Scientist: What surface does this minibinder cover?

Colleague: A patch of strands, loops and helix on a DUF4468 domain-containing protein from Bacteroidota, mixing hydrophobic side chains with arginines. All structures and binding outcomes here are computed predictions, not measurements.

Scientist: The target is: MIDIYKMTMKYYSFLFFLLTLFSYAYAQTPTTIPGYYVTNTNDTVNAQIKMPHYIFSNKAMLIKFAEKVTIVDSVKGNMVFKVNDIKGFGFLYNDNRYQFLSKDFGRENAFSASTHRFYQAIILGQKSNLYHRLTTVDPSGRILGITYFLEKSNGTNTAIYLFARIQPEFIRNLLKQFYKDNVVVHTLIDSKFQNKSFETWQNDIIEIVQAVNKL

The starting binder, our first incumbent, is: GKDVFDDYDLYQAKVKDKDGREWVIKLLVDKKGELLNALAYAEKDVDYPVIPAKAEIDKKKGTVKLKIYVRNEGKEKEFTIPLKKFKKVKD

Structure prediction before any mutation:
């Protein structure tokens, strides 16, 4: 007869060890990561990007990249680039490609008079680009609001503040107005923003911009 | 999973700006009564998107001071709204 007590205790010790490994790996955000920046003369430079963190977690604080990026160089030390110093930067983090571009989309809101930020490029398409930045988070870092910027190839742009507790017809109407010359996608726009899930609405705007680029 | 917004209460009031445009103001408030976020939109005008708003609750005066930047007008707008005008809403 197998000693179930001893087998259970060894199994418990193994599970505790595995939980410790998963917690360690999950909780660790690197201080720096390999990435690149693009100079104002269009040179791409491989670099170590300093990763900001939330005070109460090891979670990366990507909202900080809207204003500046810090490059860690073994010879020159820390170099801080602001929005006018480079055209953009990027890195791979948690298997996701992040690309930030210096864009002057004008003043966003009442929280800052700034007109120029690093925006995360989500879609760079032939007809329309999509960028975003995190605008509103709760104290634990959960996302409450995201500002999306839509940009046409001629430079025309608009901003959409996504907030899941708003009636979706305002989002649909703004998208139809911005894409008024692309009436083919208006049926798709009307079919979107049906659920109250914030994540579903983020995917909906991505799908609409993808559809515009396939025309 | 539950939606992150289930942890908060939503309050609403309506105000007019100096040009007569009616704005819906929504406040996102935690269960302790602290303001986390505010927004405004012009309910009757599709050219005006939802706007994140800068807001402060003055509990002594019983008011909310709120500022928005209206991108399509290039203007800031300010409101002082009695707290009593805000009603709790579902969405």
């Amino acid at each position: 007869m197998i000693d179930i007590y001893k087998m259970t205790m060894k199994y418990y010790s193994f599970l505790f060890f595995l939980l410790t490994l998963f917690s360690y790996a999950y909780a660790q955000t690197p201080t720096t990561i390999p990435g690149y920046y693009v100079t104002n003369t269009n040179d791409t430079v491989n670099a170590q990007i300093k990763m900001p963190h939330y005070i109460f977690s090891n979670k990366a604080m990507l909202i900080k990249f809207a204003e500046k990026v810090t490059i860690v160089d073994s010879v020159k030390g820390n170099m801080v680039f602001k929005v006018n110093d480079i055209k953009g930067f990027g890195f791979l983090y948690n298997d996701n490609r992040y690309q930030f571009l210096s864009k002057d989309f004008g003043r966003e809101n009442a929280f800052s008079a700034s007109t120029h930020r690093f925006y995360q490029a989500i879609i760079l398409g032939q007809k329309s680009n999509l960028y975003h930045r995190l605008t509103t988070v709760d104290p634990s870092g959960r996302i409450l609001g995201i500002t999306y910027f839509l940009e046409k190839s001629n430079g025309t742009n608009t901003a959409i503040y996504l907030f899941a507790r708003i009636q979706p017809e305002f989002i649909r109407n703004l998208l139809k107005q911005f894409y008024k010359d692309n009436v083919v996608v208006h049926t798709l726009i009307d079919s979107k923003f049906q659920n109250k899930s914030f994540e579903t609405w983020q995917n909906d705007i991505i799908e609409i911009v993808q559809a515009v680029n396939k025309l | 999973g539950k939606d992150v917004f289930d942890d908060y209460d939503l309050y609403q009031a309506k105000v007019k700006d100096k040009d007569g445009r009616e704005w819906v103001i929504k406040l996102l408030v935690d269960k302790k009564g602290e303001l986390l976020n505010a927004l405004a939109y012009a309910e009757k005008d599709v050219d005006y998107p939802v706007i994140p708003a800068k807001a402060e609750i003055d509990k002594k005066k019983g008011t909310v001071k709120l500022k928005i930047y209206v991108r399509n007008e290039g203007k800031e707008k300010e409101f002082t709204i009695p707290l009593k005008k805000f009603k709790k809403v579902k969405d």

Binder Phe5 rests against target Leu144, Phe163, Ala164, Arg165 and Phe198. What does Phe5 to Met do?

Colleague: It leaves predicted binding about unchanged, so the incumbent stays. Methionine keeps Phe163, Ala164 and Arg165, apparently enough packing for this loop.

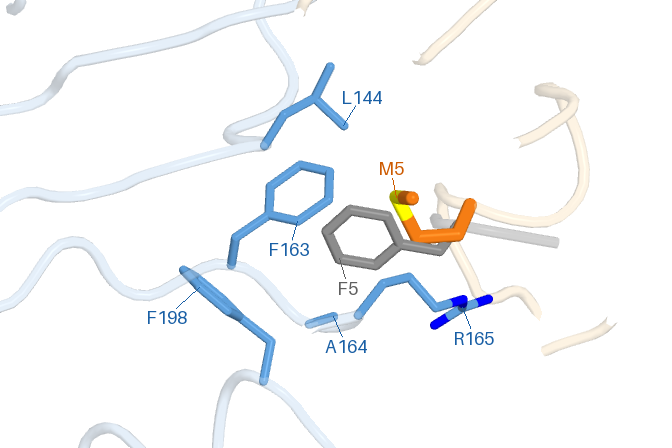
Phe5 to Met near target Phe163 and Phe198, with the old side chain gray, the new orange and target residues blue. Dashes in these pictures mark polar contacts in a single prediction; the discussion ignores those that don't recur across predictions.

Scientist: Binder strand residues Leu36 and Leu39 touch target Pro139 and Phe163, respectively. What is expected of Leu36 to Asn with Leu39 to Ala?

Colleague: Enhanced predicted binding; this design becomes the incumbent. Asn36 meets target Leu144, Ala39 meets Tyr161 and Phe163, and binder Leu10 and Lys26 also reach Phe163. Less bulk may let the sheet settle closer, though neither substitution is tested alone.

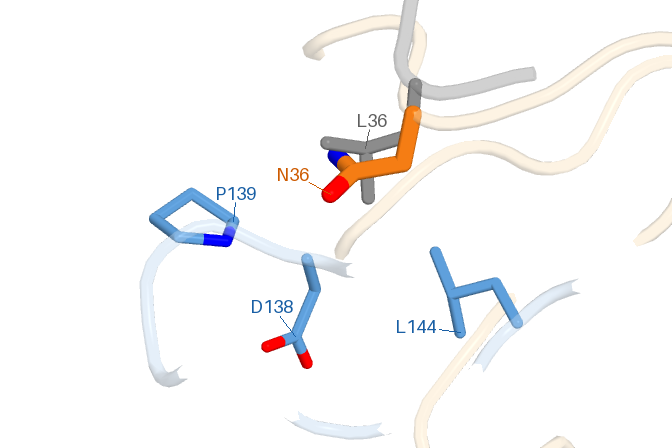
Leu36 to Asn near target Pro139 and Leu144.

Scientist: Binder Leu28, on the second strand, contacts target Leu144 and Phe163. Would you keep Leu28 to Ala?

Colleague: Either way; modelled binding hardly shifts, and the incumbent stays. Alanine retains Phe163, while binder Val4 picks up Leu144, perhaps compensating.

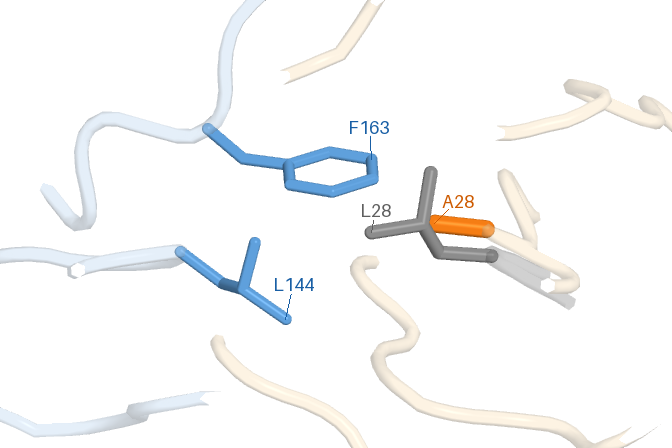
Leu28 to Ala beside target Leu144 and Phe163.

Scientist: In the binder's loops, Asp3 pairs with target Arg165 and touches Ser197, while Ala53 grazes target Phe111. Would Asp3 to Gly with Ala53 to Leu tighten or loosen the grip?

Colleague: Loosen it greatly, the prediction says, leaving no reliable pose. Added flexibility, lost charge or crowding could each contribute.

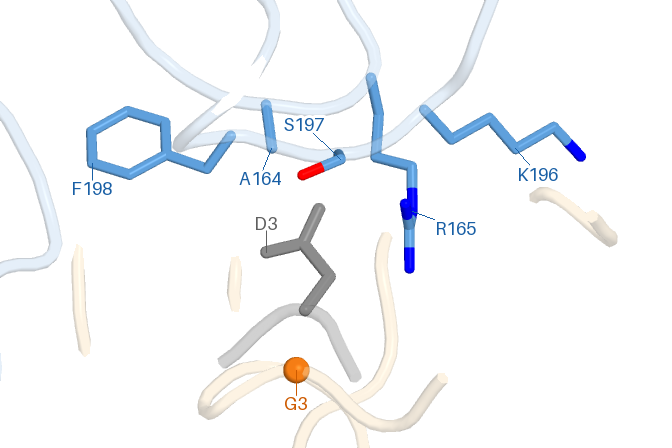
Asp3 to Gly, laid onto the incumbent's pose near target Arg165 and Ser197.

Scientist: Binder Leu10 and Asn37 both touch target Phe163; Asn37 also meets target Thr136 and hydrogen-bonds to Tyr161. How would you classify Leu10 to Asp with Asn37 to Asp?

Colleague: Neutral for predicted affinity, so neither is adopted. Asp10 lies against target Arg165, and Asp37, shaped like asparagine, preserves the Thr136 and Tyr161 contacts, which may explain the tolerance.

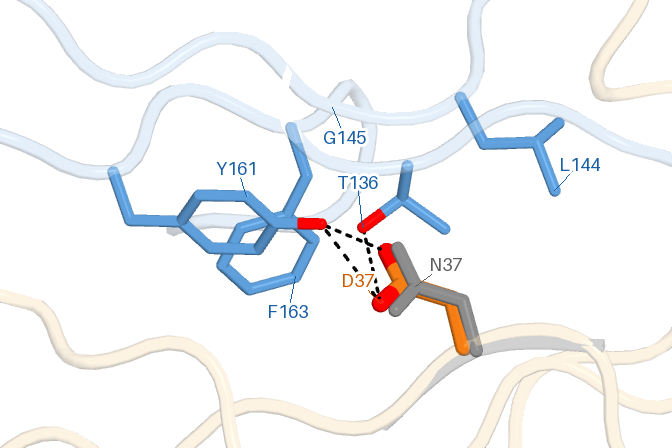
Asn37 to Asp near target Thr136 and Tyr161.

Scientist: What does Leu10 to Val do, given that first-strand leucine's contact with target Phe163?

Colleague: It leaves computed binding much the same, and leucine stays. Valine leans on target Arg165 instead, again suggesting that this position's Phe163 contact is dispensable.

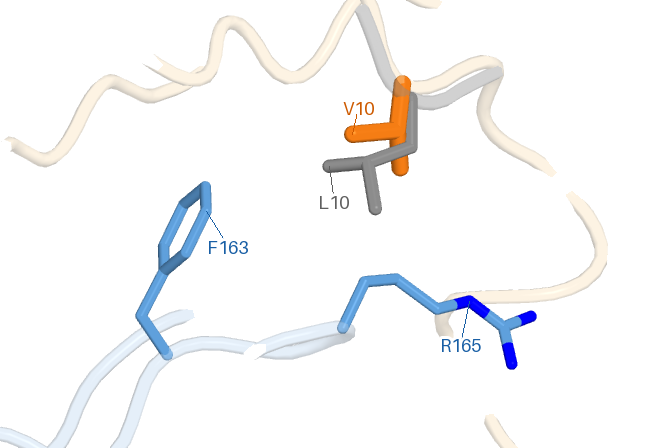
Leu10 to Val near target Phe163 and Arg165.

Scientist: Binder Lys67 touches target Ala110, and the binder's terminal Asp91 brushes target Arg165. Your short answer on Lys67 to Arg with Asp91 to Asn?

Colleague: Expected to have little effect; neither carries forward. Arg67 only skims Ala110, while Asn91 gains packing and a backbone hydrogen bond with Arg165, possibly an even trade.

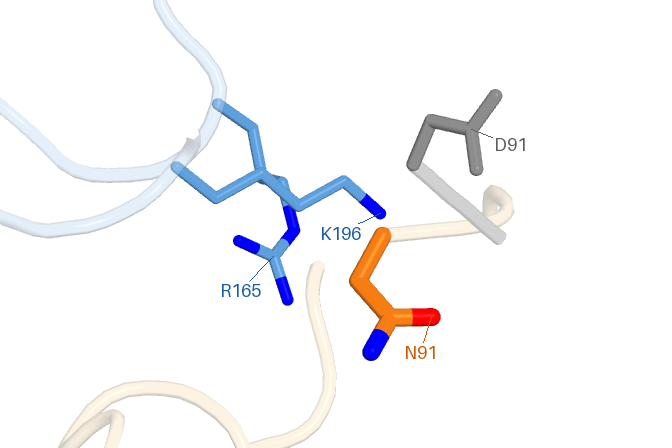
Asp91 to Asn near target Arg165 and Lys196.

Scientist: Binder Asp7 forms a salt bridge with target Arg142. Keep or drop Asp7 to Gln, together with Asp91 to Glu beside target Arg165?

Colleague: Drop it; predicted binding suffers. Gln7 scarcely reaches Arg142, and Glu91 only grazes target Arg165 and Lys196. The lost charge pair is a plausible cause, though not isolated.

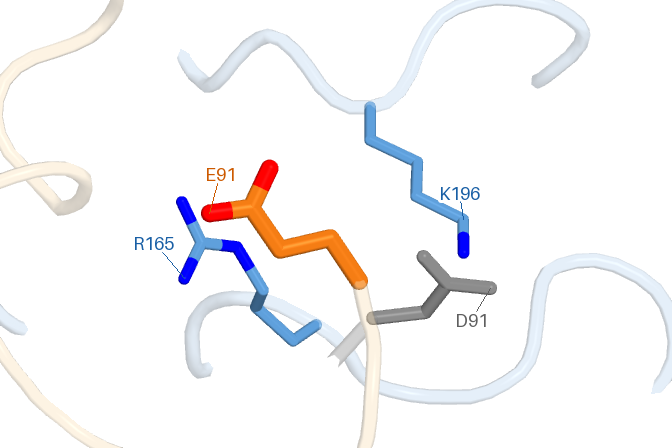
Asp91 to Glu near target Arg165 and Lys196.

Scientist: Binder loop residue Pro52 sits against target Asn109 and Tyr161. Would Pro52 to Phe tighten or loosen the grip?

Colleague: Loosen it, as modelled. The ring reaches more of the target, including Thr135, Gly145 and Phe163, but binder Asn37 loses its hydrogen bond to Tyr161, and Ala39 its packing there. The bulk seems to disturb neighbouring contacts.

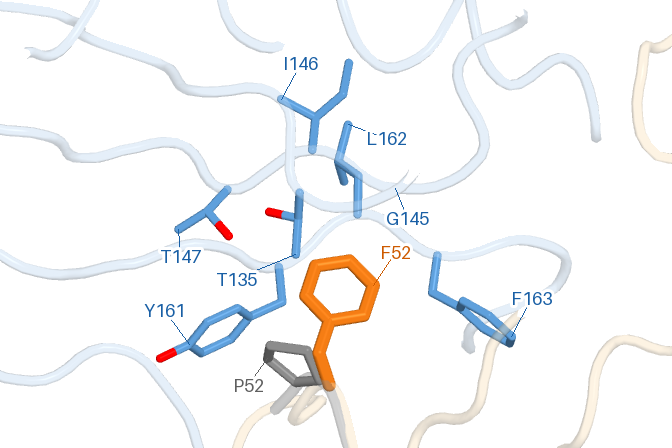
Pro52 to Phe among target Thr135, Tyr161 and Phe163.

Scientist: Binder Pro49 lightly touches target Ala159, Phe170 and Leu174. Is Pro49 to Lys enhancing, neutral or detrimental?

Colleague: Neutral by prediction, so proline stays. Lysine hydrogen-bonds to target Thr158 and rests on Leu174, gains perhaps offset by a floppier loop.

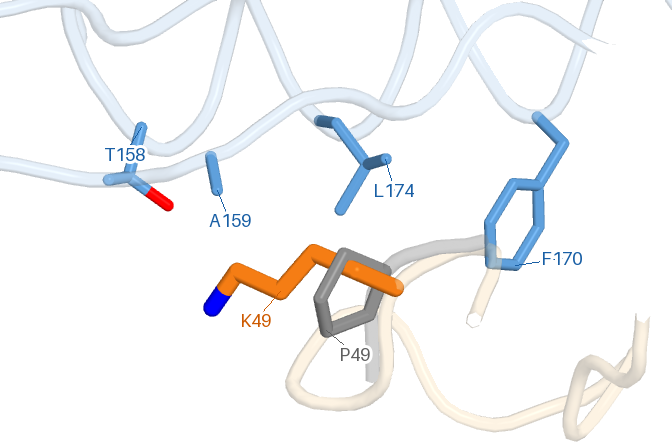
Pro49 to Lys near target Thr158 and Leu174.

Scientist: Binder Tyr69 lies across target Arg107, Asn109 and Ala110, while binder Ala53 skims target Phe111. What does Ala53 to Met with Tyr69 to Glu do?

Colleague: It severely impairs predicted binding, and no dependable pose emerges. Lost aromatic packing or extra bulk at position 53 might be responsible.

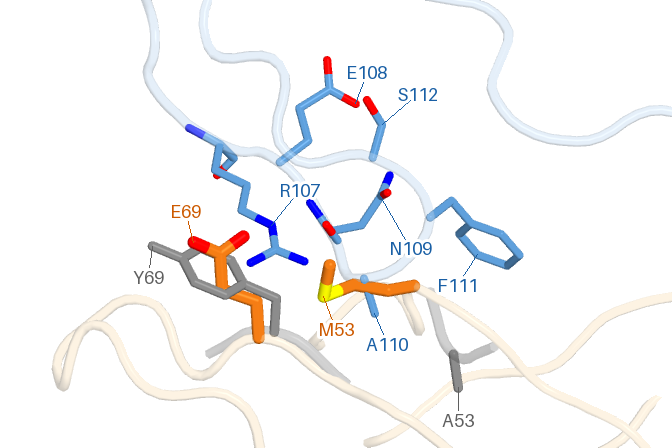
Tyr69 to Glu and Ala53 to Met, overlaid on the incumbent's pose along target Arg107 through Ser112.

Scientist: Binder loop residue Val50 nestles against target Tyr161, Ile166 and Phe170. What should Val50 to Asp do?

Colleague: It is expected to enhance binding greatly, and becomes the incumbent. Aspartate only brushes the target, including Arg165 and Gln167. Binder Tyr41 gains target Gln167 and Pro49 gains Phe170, while binder Asp3 and Asp6 lose their salt bridges to Arg165. Negative charge near that arginine may help, but the contacts don't explain so large a gain.

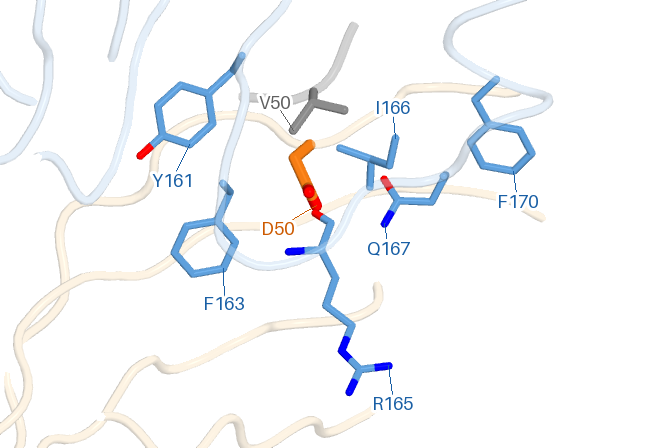
Val50 to Asp near target Tyr161, Arg165 and Ile166.

Scientist: Binder Phe5 now contacts target Leu144, Phe163, Ala164 and Phe198; Tyr69 still covers the target's Arg107 loop. Would you keep Phe5 to Ala with Tyr69 to Met?

Colleague: Drop it; computed binding suffers badly, and the binder's placement becomes uncertain. Removing both rings probably weakens separate patches, in unknown shares.

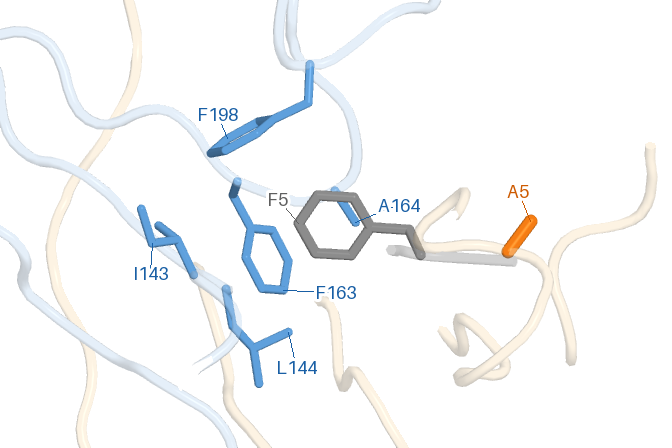
Phe5 to Ala, laid onto the incumbent's pose near target Leu144, Phe163 and Phe198.

Scientist: Binder Tyr8 hydrogen-bonds to target Asp138 and touches Leu144. Does Tyr8 to Ile tighten or loosen the grip?

Colleague: It loosens the predicted grip. Isoleucine instead meets target Ala164 and makes a backbone hydrogen bond with Arg165, while binder Leu10 and Lys26 lose target Phe163. Tyrosine's hydroxyl and ring may hold this loop in place.

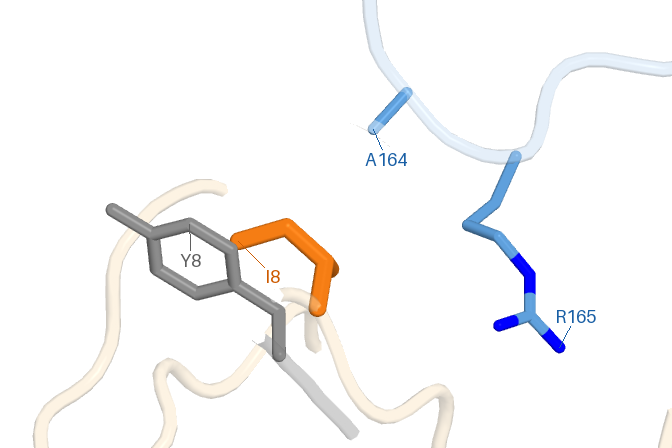
Tyr8 to Ile near target Ala164 and Arg165, with the old binder laid onto the new pose.

Scientist: Back to binder Leu28, against target Leu144 and Phe163. How would you classify Leu28 to Phe?

Colleague: Strongly detrimental to predicted affinity. The ring moves onto target Ala164 and Arg165; binder Tyr8 loses its bond to target Asp138, and binder Leu10 and Lys26 lose Phe163. Since alanine is tolerated in an earlier incumbent, excess size looks like the problem.

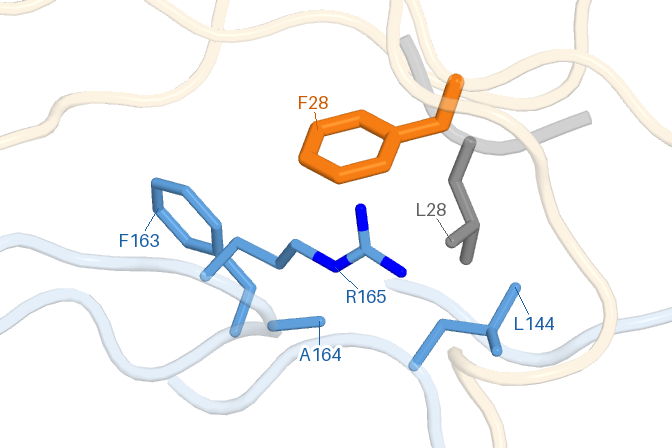
Leu28 to Phe near target Leu144, Phe163 and Arg165.

Scientist: Binder Arg71 hydrogen-bonds to the backbone of target Phe105 and Arg107 and touches Glu108; binder Lys67 meets target Ala110. What does Lys67 to Arg with Arg71 to Pro do?

Colleague: It sharply impairs modelled binding, with no trustworthy pose. Proline cannot donate those hydrogen bonds, and Arg67 appears in a neutral design, so I suspect the proline, without proof.

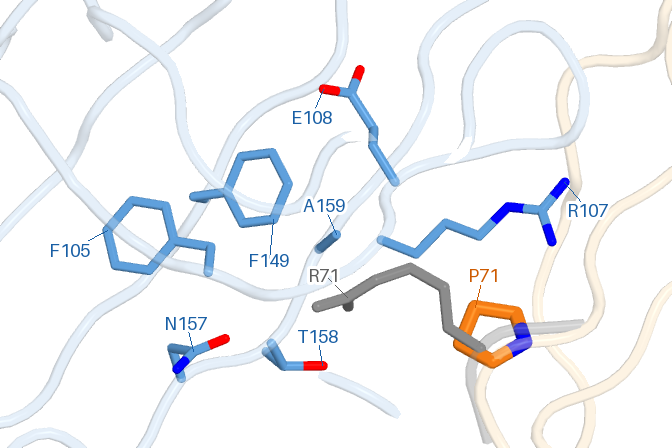
Arg71 to Pro, overlaid on the incumbent's pose near target Phe105, Arg107 and Glu108.

Scientist: What is expected of Tyr69 to Val alone, replacing the ring over target Arg107, Asn109 and Ala110?

Colleague: Greatly diminished predicted binding. Valine finds no lasting contact and the binder shifts, its Lys67 losing Ala110 and its Arg71 the bond to Arg107. Tyrosine's long, flat side chain appears to anchor this strand.

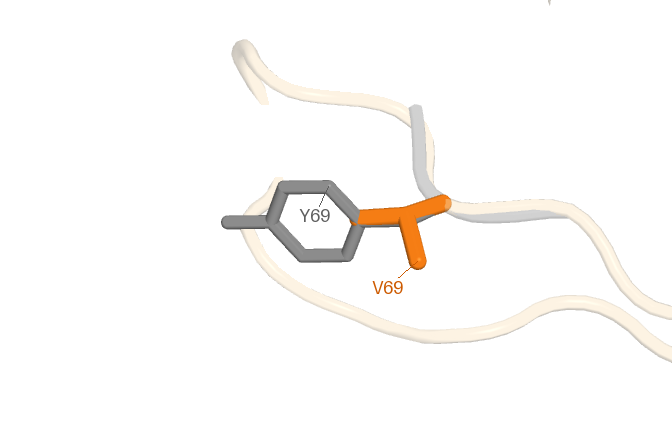
Tyr69 to Val, with the old binder laid onto the new pose and no target residue close enough to draw.

Scientist: Binder Glu76 lies against target Arg107 in a salt bridge, and Leu28 contacts target Leu144 and Phe163. Keep or drop Leu28 to Ala with Glu76 to Ser?

Colleague: Drop it; predicted binding suffers heavily, and the pose is unresolved. The earlier tolerance of Ala28 points toward the lost salt bridge, although the incumbent has since changed.

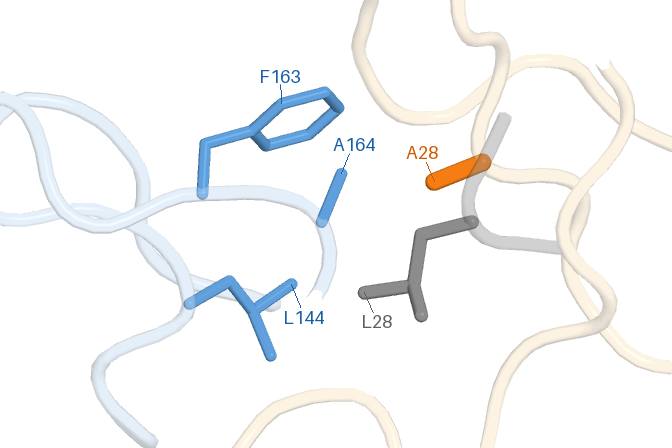
Leu28 to Ala near target Leu144, Phe163 and Ala164.

Scientist: Which design is best overall?

Colleague: The one carrying Leu36 to Asn, Leu39 to Ala and Val50 to Asp, predicted to bind far better than the start: GKDVFDDYDLYQAKVKDKDGREWVIKLLVDKKGELNNAAAYAEKDVDYPDIPAKAEIDKKKGTVKLKIYVRNEGKEKEFTIPLKKFKKVKD

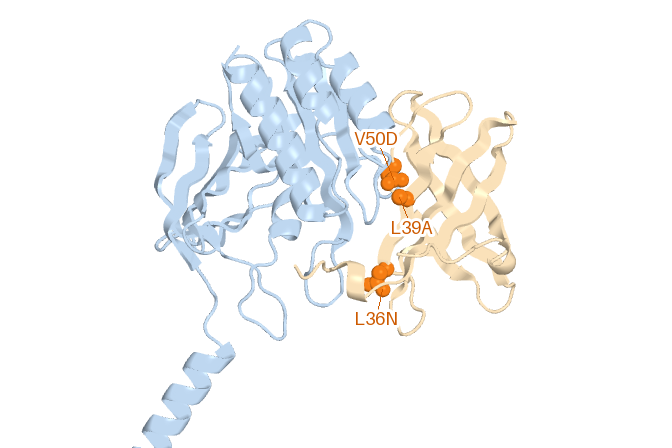
The final complex, target pale blue and binder pale orange, with substituted side chains as orange spheres.

Scientist: What does this target want from a binder?

Colleague: Around target Leu144, Tyr161 and Phe163, the predictions favor modest side chains: binder Asn36 with Ala39, leucine at 28, proline at 52 and a hydrogen-bonding residue at 37. They favor aspartate over valine at binder position 50, near target Arg165.

Along the target's Arg107 loop, they favor binder Tyr69 for packing, probably supported by Arg71 for bonds to the backbone and Glu76 for charge pairing. Elsewhere, binder Tyr8 suits target Asp138, a sizeable hydrophobic residue seems useful at 5, and an acid at 7 likely suits target Arg142. Binder positions 10 and 49 look tolerant.

The predictions disfavor phenylalanine at 28 or 52, and short branched replacements for Tyr8 or Tyr69. Extra contacts appear to be worth little when they displace existing ones.